Biochemist: What is the target, and where does the binder sit?

Structural biologist: It is UPF0102 protein HZ996_01660 from Flavobacteriales, possibly a single domain of it. The site spans helices, strands and loops. A 64-residue minibinder lays its first helix there and pairs a strand with one of the target's. Every structure and binding outcome here is computed, and none is measured.

Biochemist: The target sequence is: MTHAQEFGRWGEDKATNFLARLGYEILERNWRGAEGEIDILARHENEMVVVEVKTRAEPVDGDEYIRDAQAHRLLDAAEFWMEKRNLEAELRCDLILVIGNSENYRIKHIQDAWRGGPQEL

The starting binder, our first template, is: VKLSPKERYLERVEKNGYPGRVTFIAPFHDPRTGKSYAIELDDADPDKEAKAEAARAEFLERVR

Co-folded model of the target and the binder:
């Protein structure tokens, strides 16, 4: 495992723990569907929540939303996941930014993050 | 016509706006108890990082 892969896994672990502490039921991690890969798939309050995780040592401009094409792929993958299991649920697409390092970090959880208002060009 | 979950979500987001709720936290742990804490900060506050570091420093001073 490379240092970059270890850093990404660390951030995803922090995001997973954050969601779990808020009462999210973690259903999948790094799940690969036909249309794309889902970092975290969770259930919370009758919603199926698809979560993209971005891990950074420092804040990065343009990181605070999911671009349209990626959001569509994530939602398509979540629908596929549900169809294979005969499940029907409302969907939500979120972004979690994990910024910093193991000694000092921040979590930003952005609900409905697939197009960030003023950030969208 | 029945909409798919994706189609319902897209309609909801267009109607309700995006992004939705934003939560910004600074986690830390208490070395005396071994428990983890998080401070929720206002993401729109230009001083949020300074406030996060001040809260962490204050906690570390109290442990002394």
């Amino acid at each position: 495992m490379t240092h970059a892969q270890e850093f990404g896994r660390w951030g995803e672990d922090k995001a997973t723990n954050f969601l779990a502490r808020l009462g999210y039921e973690i259903l999948e991690r790094n799940w690969r569907g036909a249309e794309g890969e889902i970092d975290i798939l969770a259930r919370h309050e009758n919603e199926m929540v698809v979560v993209e995780v971005k891990t950074r040592a420092e804040p990065v401009d343009g990181d605070e939303y999911i671009r349209d094409a990626q959001a569509h792929r994530l939602l398509d993958a979540a629908e596929f996941w549900m169809e294979k299991r005969n499940l029907e649920a409302e969907l939500r697409c979120d972004l979690i930014l994990v910024i910093g390092n193991s000694e000092n970090y921040r979590i930003k959880h952005i609900q409905d993050a697939w197009r960030g208002g003023p950030q969208e060009l | 016509v029945k909409l798919s979950p994706k189609e319902r979500y897209l309609e909801r987001v267009e109607k309700n706006g995006y992004p939705g709720r934003v939560t910004f936290i600074a986690p830390f742990h208490d070395p005396r108890t071994g428990k983890s804490y998080a401070i929720e900060l206002d993401d729109a506050d230009p001083d949020k990082e300074a406030k996060a570091e001040a809260a962490r420093a204050e906690f570390l001073e109290r442990v002394r």

What does G20Q+D43Q do in the opening round?

Structural biologist: Binder G20 shares a backbone hydrogen bond with target Q111, and binder D43 forms a salt bridge with target K108. Predicted binding is far weaker, with no reliable pose. Crowding the strand or removing the charge could be responsible.

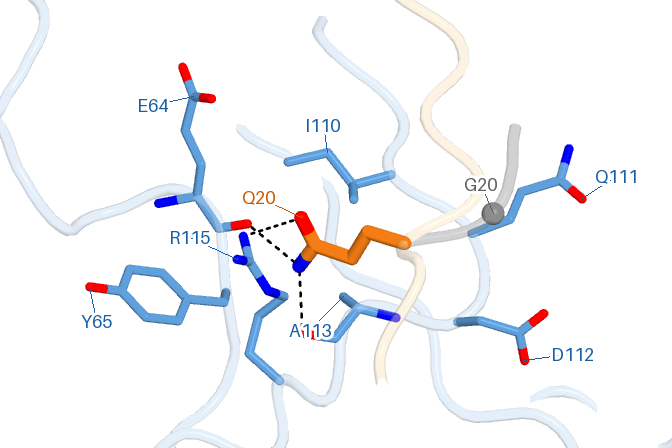
G20Q near target I110, Q111 and D112, with the old side chain gray, the new one orange and target residues blue. Here and below, any dashes link polar atoms that lie close in one sampled model; the text follows the consensus of the predictions, so the two can differ.

Biochemist: And V22M?

Structural biologist: This strand valine rests against target K108 and I110. The calculation strongly disfavors methionine. It keeps only I110, and binder E53 loses target N104 and R106. A compact, branched side chain probably seats the strand better.

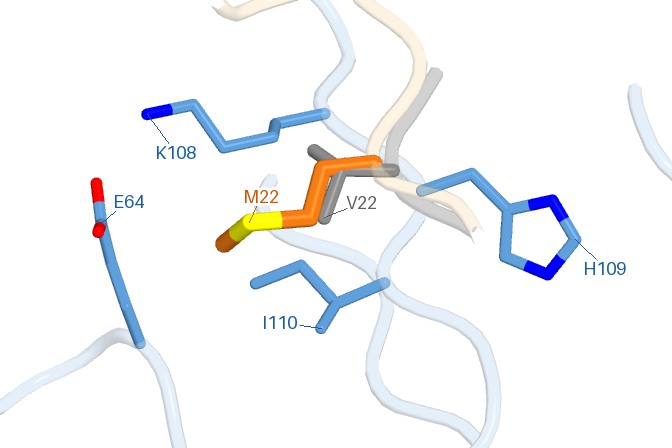
V22M with target K108, H109 and I110.

Biochemist: What about Y18G?

Structural biologist: The loop tyrosine leans on target R115. Predicted binding is essentially unchanged, so the template stays. Glycine only grazes target D112, suggesting that the ring contributes little in this design.

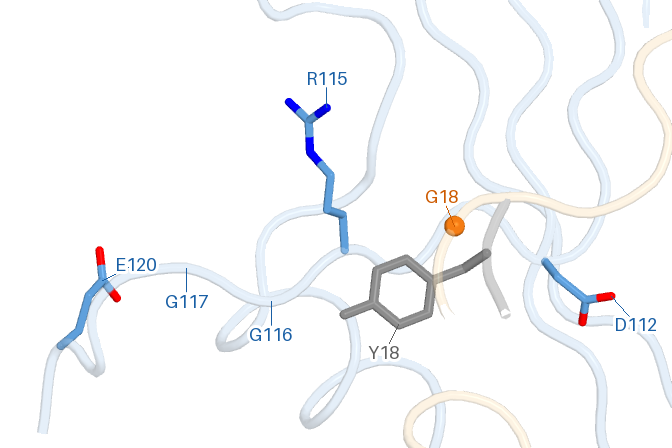
Y18G with target D112 and R115.

Biochemist: How does E7K+P19M fare?

Structural biologist: Helix residue E7 brushes target E79, while loop residue P19 contacts target I110. The pair brings a large predicted loss and no dependable placement. Proline may brace the loop, but the charge reversal could also matter.

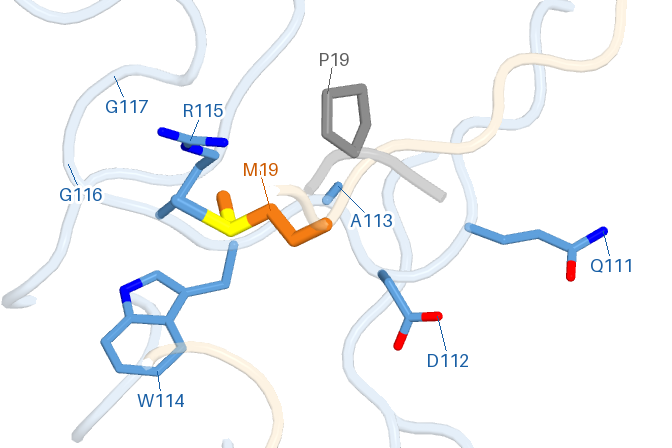
P19M near target Q111, D112 and W114.

Biochemist: What happens with T23S?

Structural biologist: T23 pairs through its backbone with target H109. The variant is predicted to bind more tightly and becomes the template. Serine keeps that bond, while binder R12 loses its bridge to target E90 and binder I25 its packing on target I107. These contacts do not explain the gain.

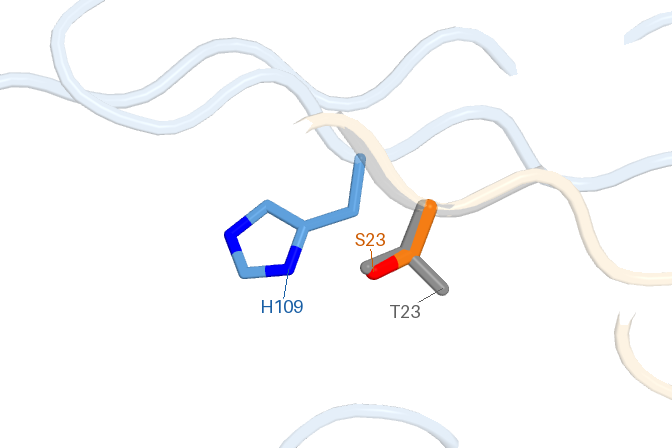
T23S with target H109.

Biochemist: And S4A?

Structural biologist: S4, just before the first helix, hydrogen-bonds to target E79. Alanine is heavily disfavored by the calculation, and the pose becomes uncertain. The hydroxyl may matter for capping the binder's helix as well as for that bond.

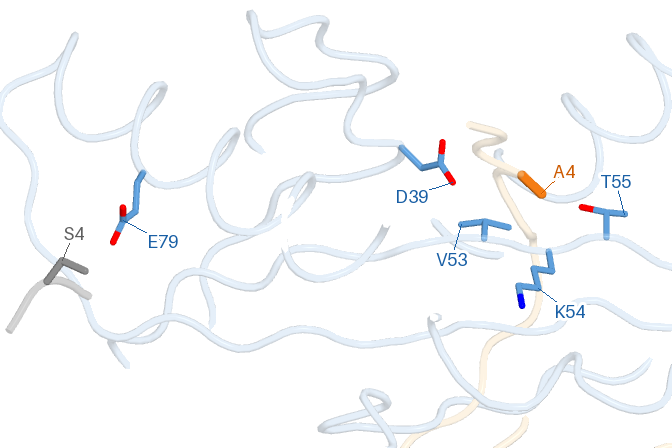
S4A overlaid on the earlier pose, with target residues including E79.

Biochemist: What about Y9L+R56E?

Structural biologist: Y9 nestles against target L75, L91, R92 and C93, hydrogen-bonding to D112 and the C93 backbone. R56, in the second helix, touches target N104. Predicted binding is much weaker, without a trustworthy pose. Leucine cannot make tyrosine's side-chain hydrogen bonds, a plausible cost, though R56E may contribute.

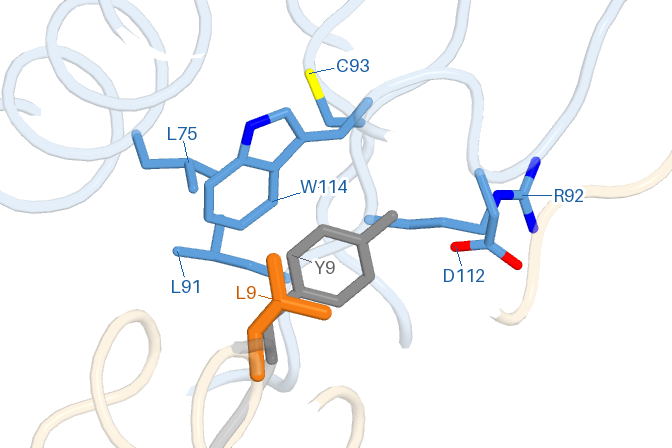
Y9L with target L75, L91, C93 and D112.

Biochemist: What does Y18W+P27A do?

Structural biologist: In this template, Y18 contacts target E64, Y65 and A113 through R115, with a hydrogen bond to the E64 backbone. P27 rests on target Y105. Together they give a predicted gain, and both enter the template. W18 keeps the packing except on E64 and hydrogen-bonds to the target's A113 backbone. A27 pairs with target Y105, binder F28 reaches target N104, and binder H29 pairs with target E103. Alanine supplies the backbone NH that proline lacks, probably extending the sheet, but neither substitution is tested alone.

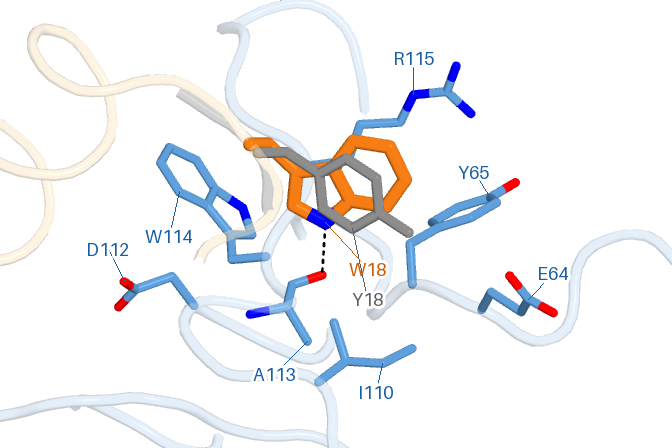
Y18W with target Y65, A113, W114 and R115.

Biochemist: How about R8K?

Structural biologist: From the first helix, R8 forms salt bridges with target E88 and E90. With lysine, predicted binding is far weaker. It holds no lasting target contact, and binder R12 loses its bond to the target's L91 backbone. Charge alone seems insufficient; arginine's longer reach and forked tip may let it engage both glutamates.

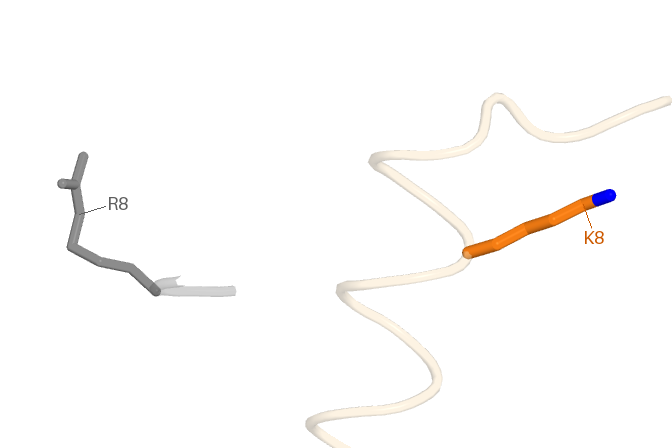
R8K, with the old binder overlaid on the new pose and no target residue close enough to draw.

Biochemist: And R8Y?

Structural biologist: This replaces the same bridges to target E88 and E90 with a neutral ring. The predicted loss is large. The binder sits differently and tyrosine finds no steady partner, presumably being a poor match for this acidic patch.

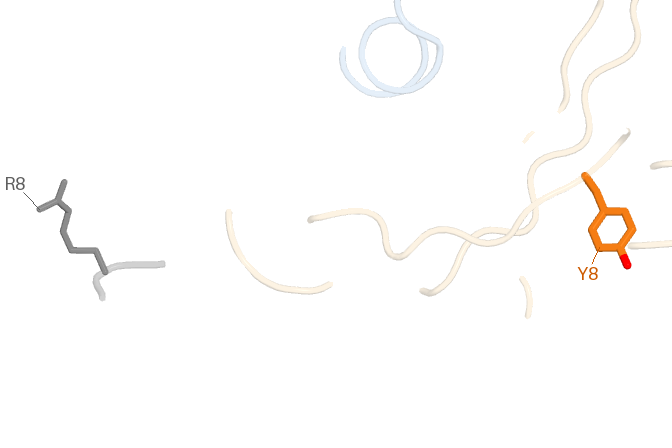
R8Y, with the old binder overlaid on the new pose and no target residue within drawing range.

Biochemist: What comes of R8N+I25L?

Structural biologist: R8 holds those glutamates, while strand residue I25 touches target F18 and pairs with target I107. The calculation strongly disfavors the combination and settles on no convincing pose. Losing arginine could suffice, leaving leucine's effect unknown.

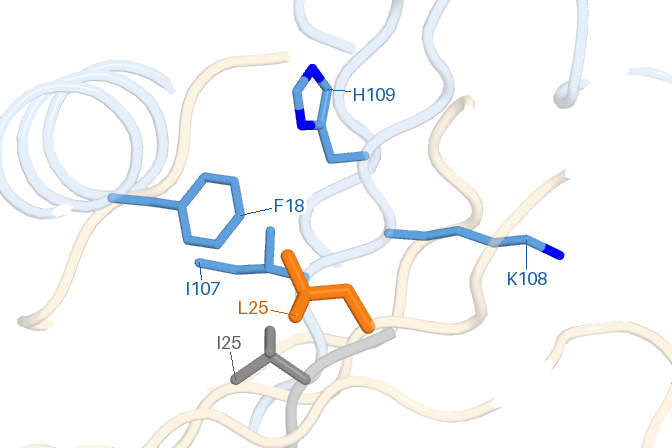
I25L overlaid on the earlier pose, with target F18 and I107.

Biochemist: What about P5V?

Structural biologist: P5 starts the first helix against target E79, M82 and L91. Predicted binding is about the same, and the template keeps proline. Valine trades M82 for target L75. Binder S4 and K6 lose hydrogen bonds to target E79 and H72, while binder Y9 gains contacts with target W114. These changes may balance out.

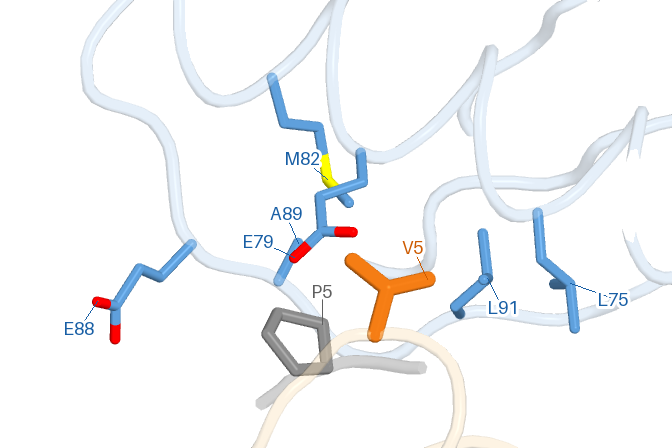
P5V with target L75, E79, M82 and L91.

Biochemist: And R8W+I25Y?

Structural biologist: R8 bridges target E88 and E90, and I25 meets target F18 and I107. This variant is predicted to bind far more weakly, with its placement unresolved. Tyrosine might crowd the strand, but the missing arginine again offers an explanation.

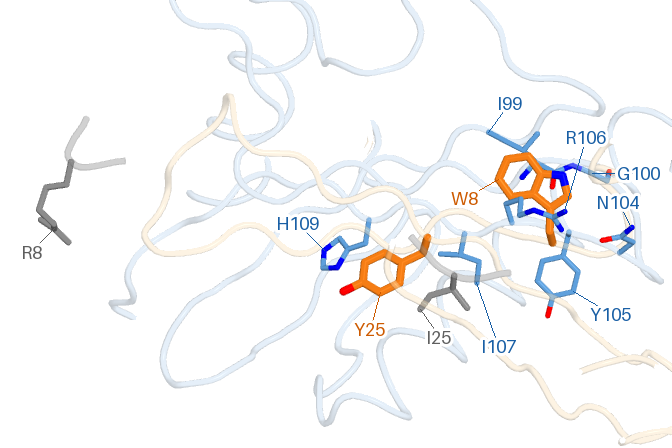
I25Y and R8W overlaid on the earlier pose, with target Y105, R106 and I107.

Biochemist: How does A26D+E53D turn out?

Structural biologist: A26 lies against target R106, while second-helix E53 has no persistent target contact in this template. The result is a large predicted loss with no credible pose. Aspartate might seem suited to a neighboring arginine, but it generally sits poorly in strands and helices, so either substitution could hurt.

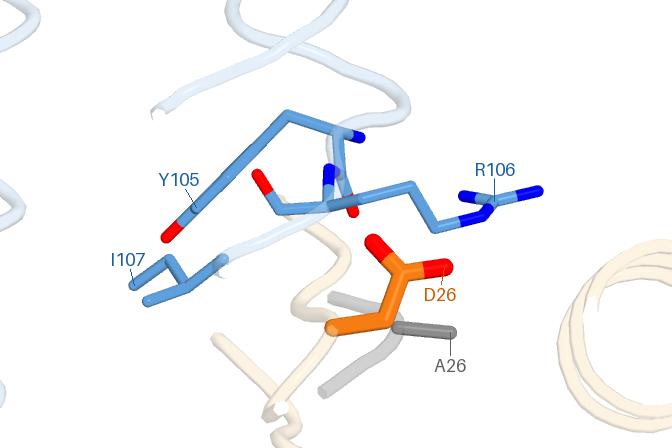
A26D overlaid on the earlier pose, with target Y105, R106 and I107.

Biochemist: What does R8N do alone?

Structural biologist: It removes the bridges to target E88 and E90 while retaining binder I25. Predicted binding is much weaker, and no reliable pose emerges. This substitution thus suffices for a loss without I25L, probably because asparagine is short and uncharged.

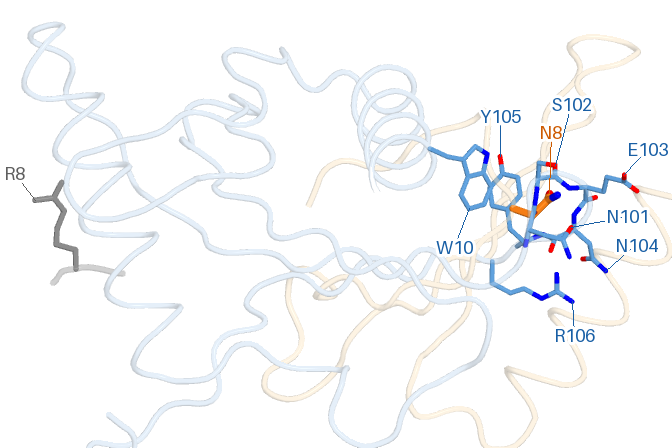
R8N overlaid on the earlier pose, with target E103, N104 and Y105.

Biochemist: And R21K+D30S?

Structural biologist: Both sit in the strand: R21 touches and pairs with target Q111, whereas D30 has no stable target partner. The pair is favored by the calculation and joins the template. K21 keeps the same contacts and S30 gains none, so the interface reveals neither the reason nor which substitution helps.

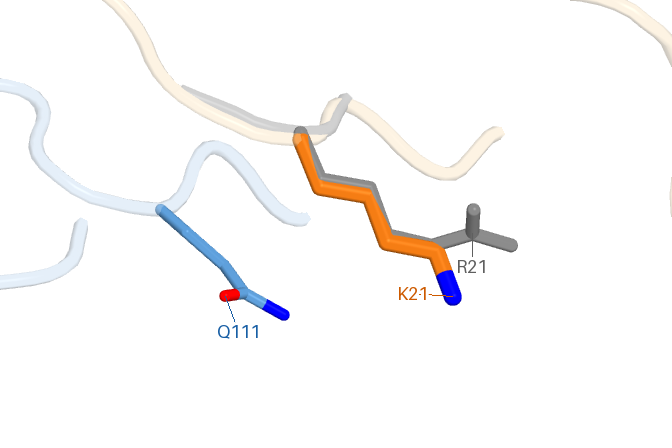
R21K with target Q111.

Biochemist: What about E7D?

Structural biologist: E7 only skims target E79. Aspartate is predicted to bind far more weakly. It has no lasting contact, binder P5 loses target E79, and binder W18 loses target Y65. Its lower helix propensity may unsettle the first helix.

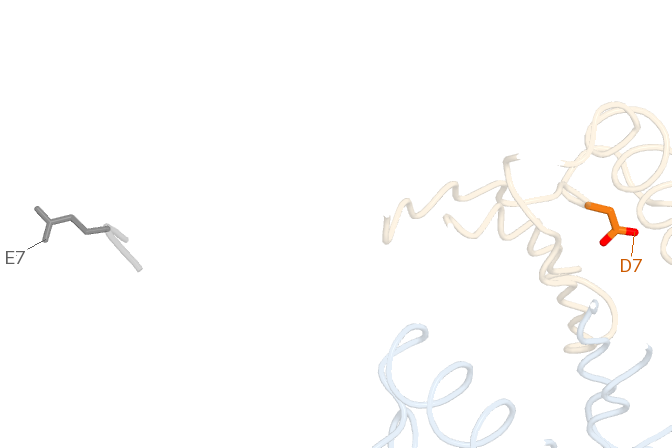
E7D, with the old binder overlaid on the new pose and no target residue near enough to show.

Biochemist: How does L10V+A27S fare?

Structural biologist: Helix residue L10 contacts target H72 and W114, and A27 touches and pairs with target Y105. The calculation heavily disfavors the variant, leaving its pose in doubt. Serine can still offer a backbone NH, so the shorter, less helix-friendly valine is a suspect, though it is not isolated.

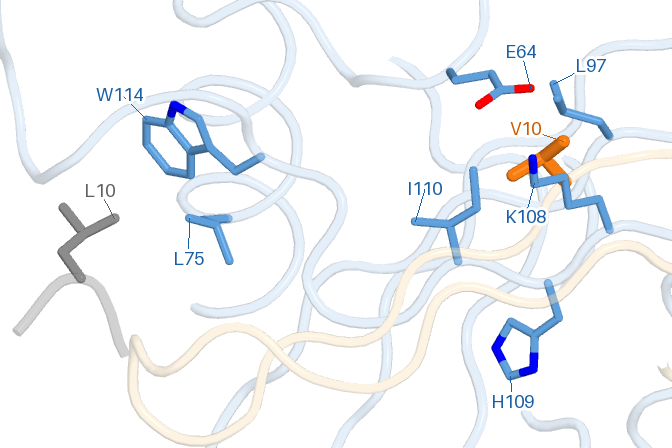
L10V overlaid on the earlier pose, with target L75 and W114 among the residues drawn.

Biochemist: And Y9R+V13L?

Structural biologist: Y9 has its broad packing and hydrogen bonds to target C93 and D112, while V13, a helical turn away, grazes target D112 and W114. Predicted binding is weaker, so the template stands. R9 bridges target E47 and D112 but loses L75 and C93 and approaches the positive target R92. L13 rests on target D112. The new bridges probably cannot replace the ring's fit, though V13L may share responsibility.

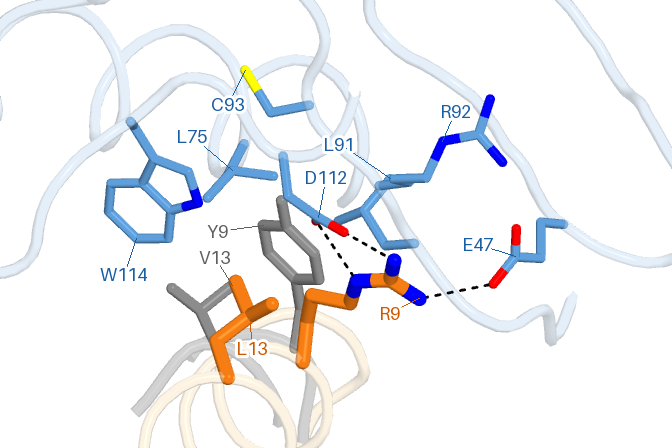
Y9R and V13L with target E47, L75, R92, C93 and D112.

Biochemist: Which design comes out best overall?

Structural biologist: The one carrying T23S, Y18W+P27A and R21K+D30S. It is predicted to bind far more tightly than the start, with a confidently modelled interface.

Its sequence is: VKLSPKERYLERVEKNGWPGKVSFIAAFHSPRTGKSYAIELDDADPDKEAKAEAARAEFLERVR

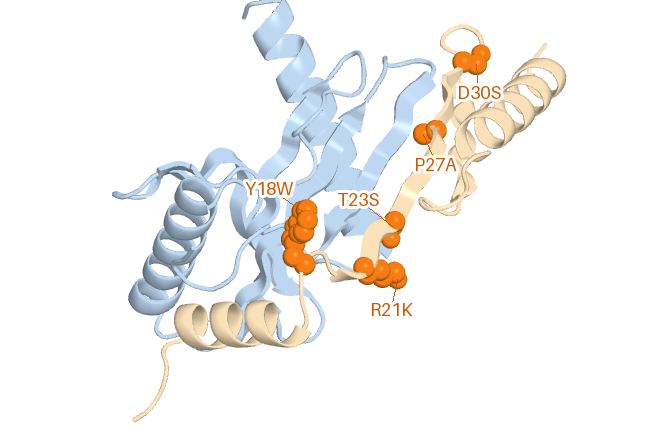
The final complex, with the target pale blue, the binder pale orange and side chains that differ from the start as orange spheres.

Biochemist: So what does this target want from a binder?

Structural biologist: The predictions favor a helix with well-matched side chains beside a long paired strand. In the helix, they favor R8 facing target E88 and E90, since lysine, tyrosine and asparagine each fail to replace it. They also favor S4 just before the helix and E7 within it. Y9, an aromatic hydrogen bonder against target L75, L91, C93 and D112, and hydrophobic L10 against target W114 look worth keeping, although that evidence comes from paired substitutions. Binder K6 and R12 supply further salt bridges, to target D76 and E47, but are untested.

Along the strand, the predictions favor backbone pairing from target Q111 to E103, with compact V22 and small S23. A27, with its free backbone NH, and the broad ring of loop residue W18 are favored together, as are K21 and S30. Position 5 accepts proline or valine. The calculations argue against methionine at 22, aspartate at 7, alanine at 4, and assuming that a substitution is harmless because it preserves charge.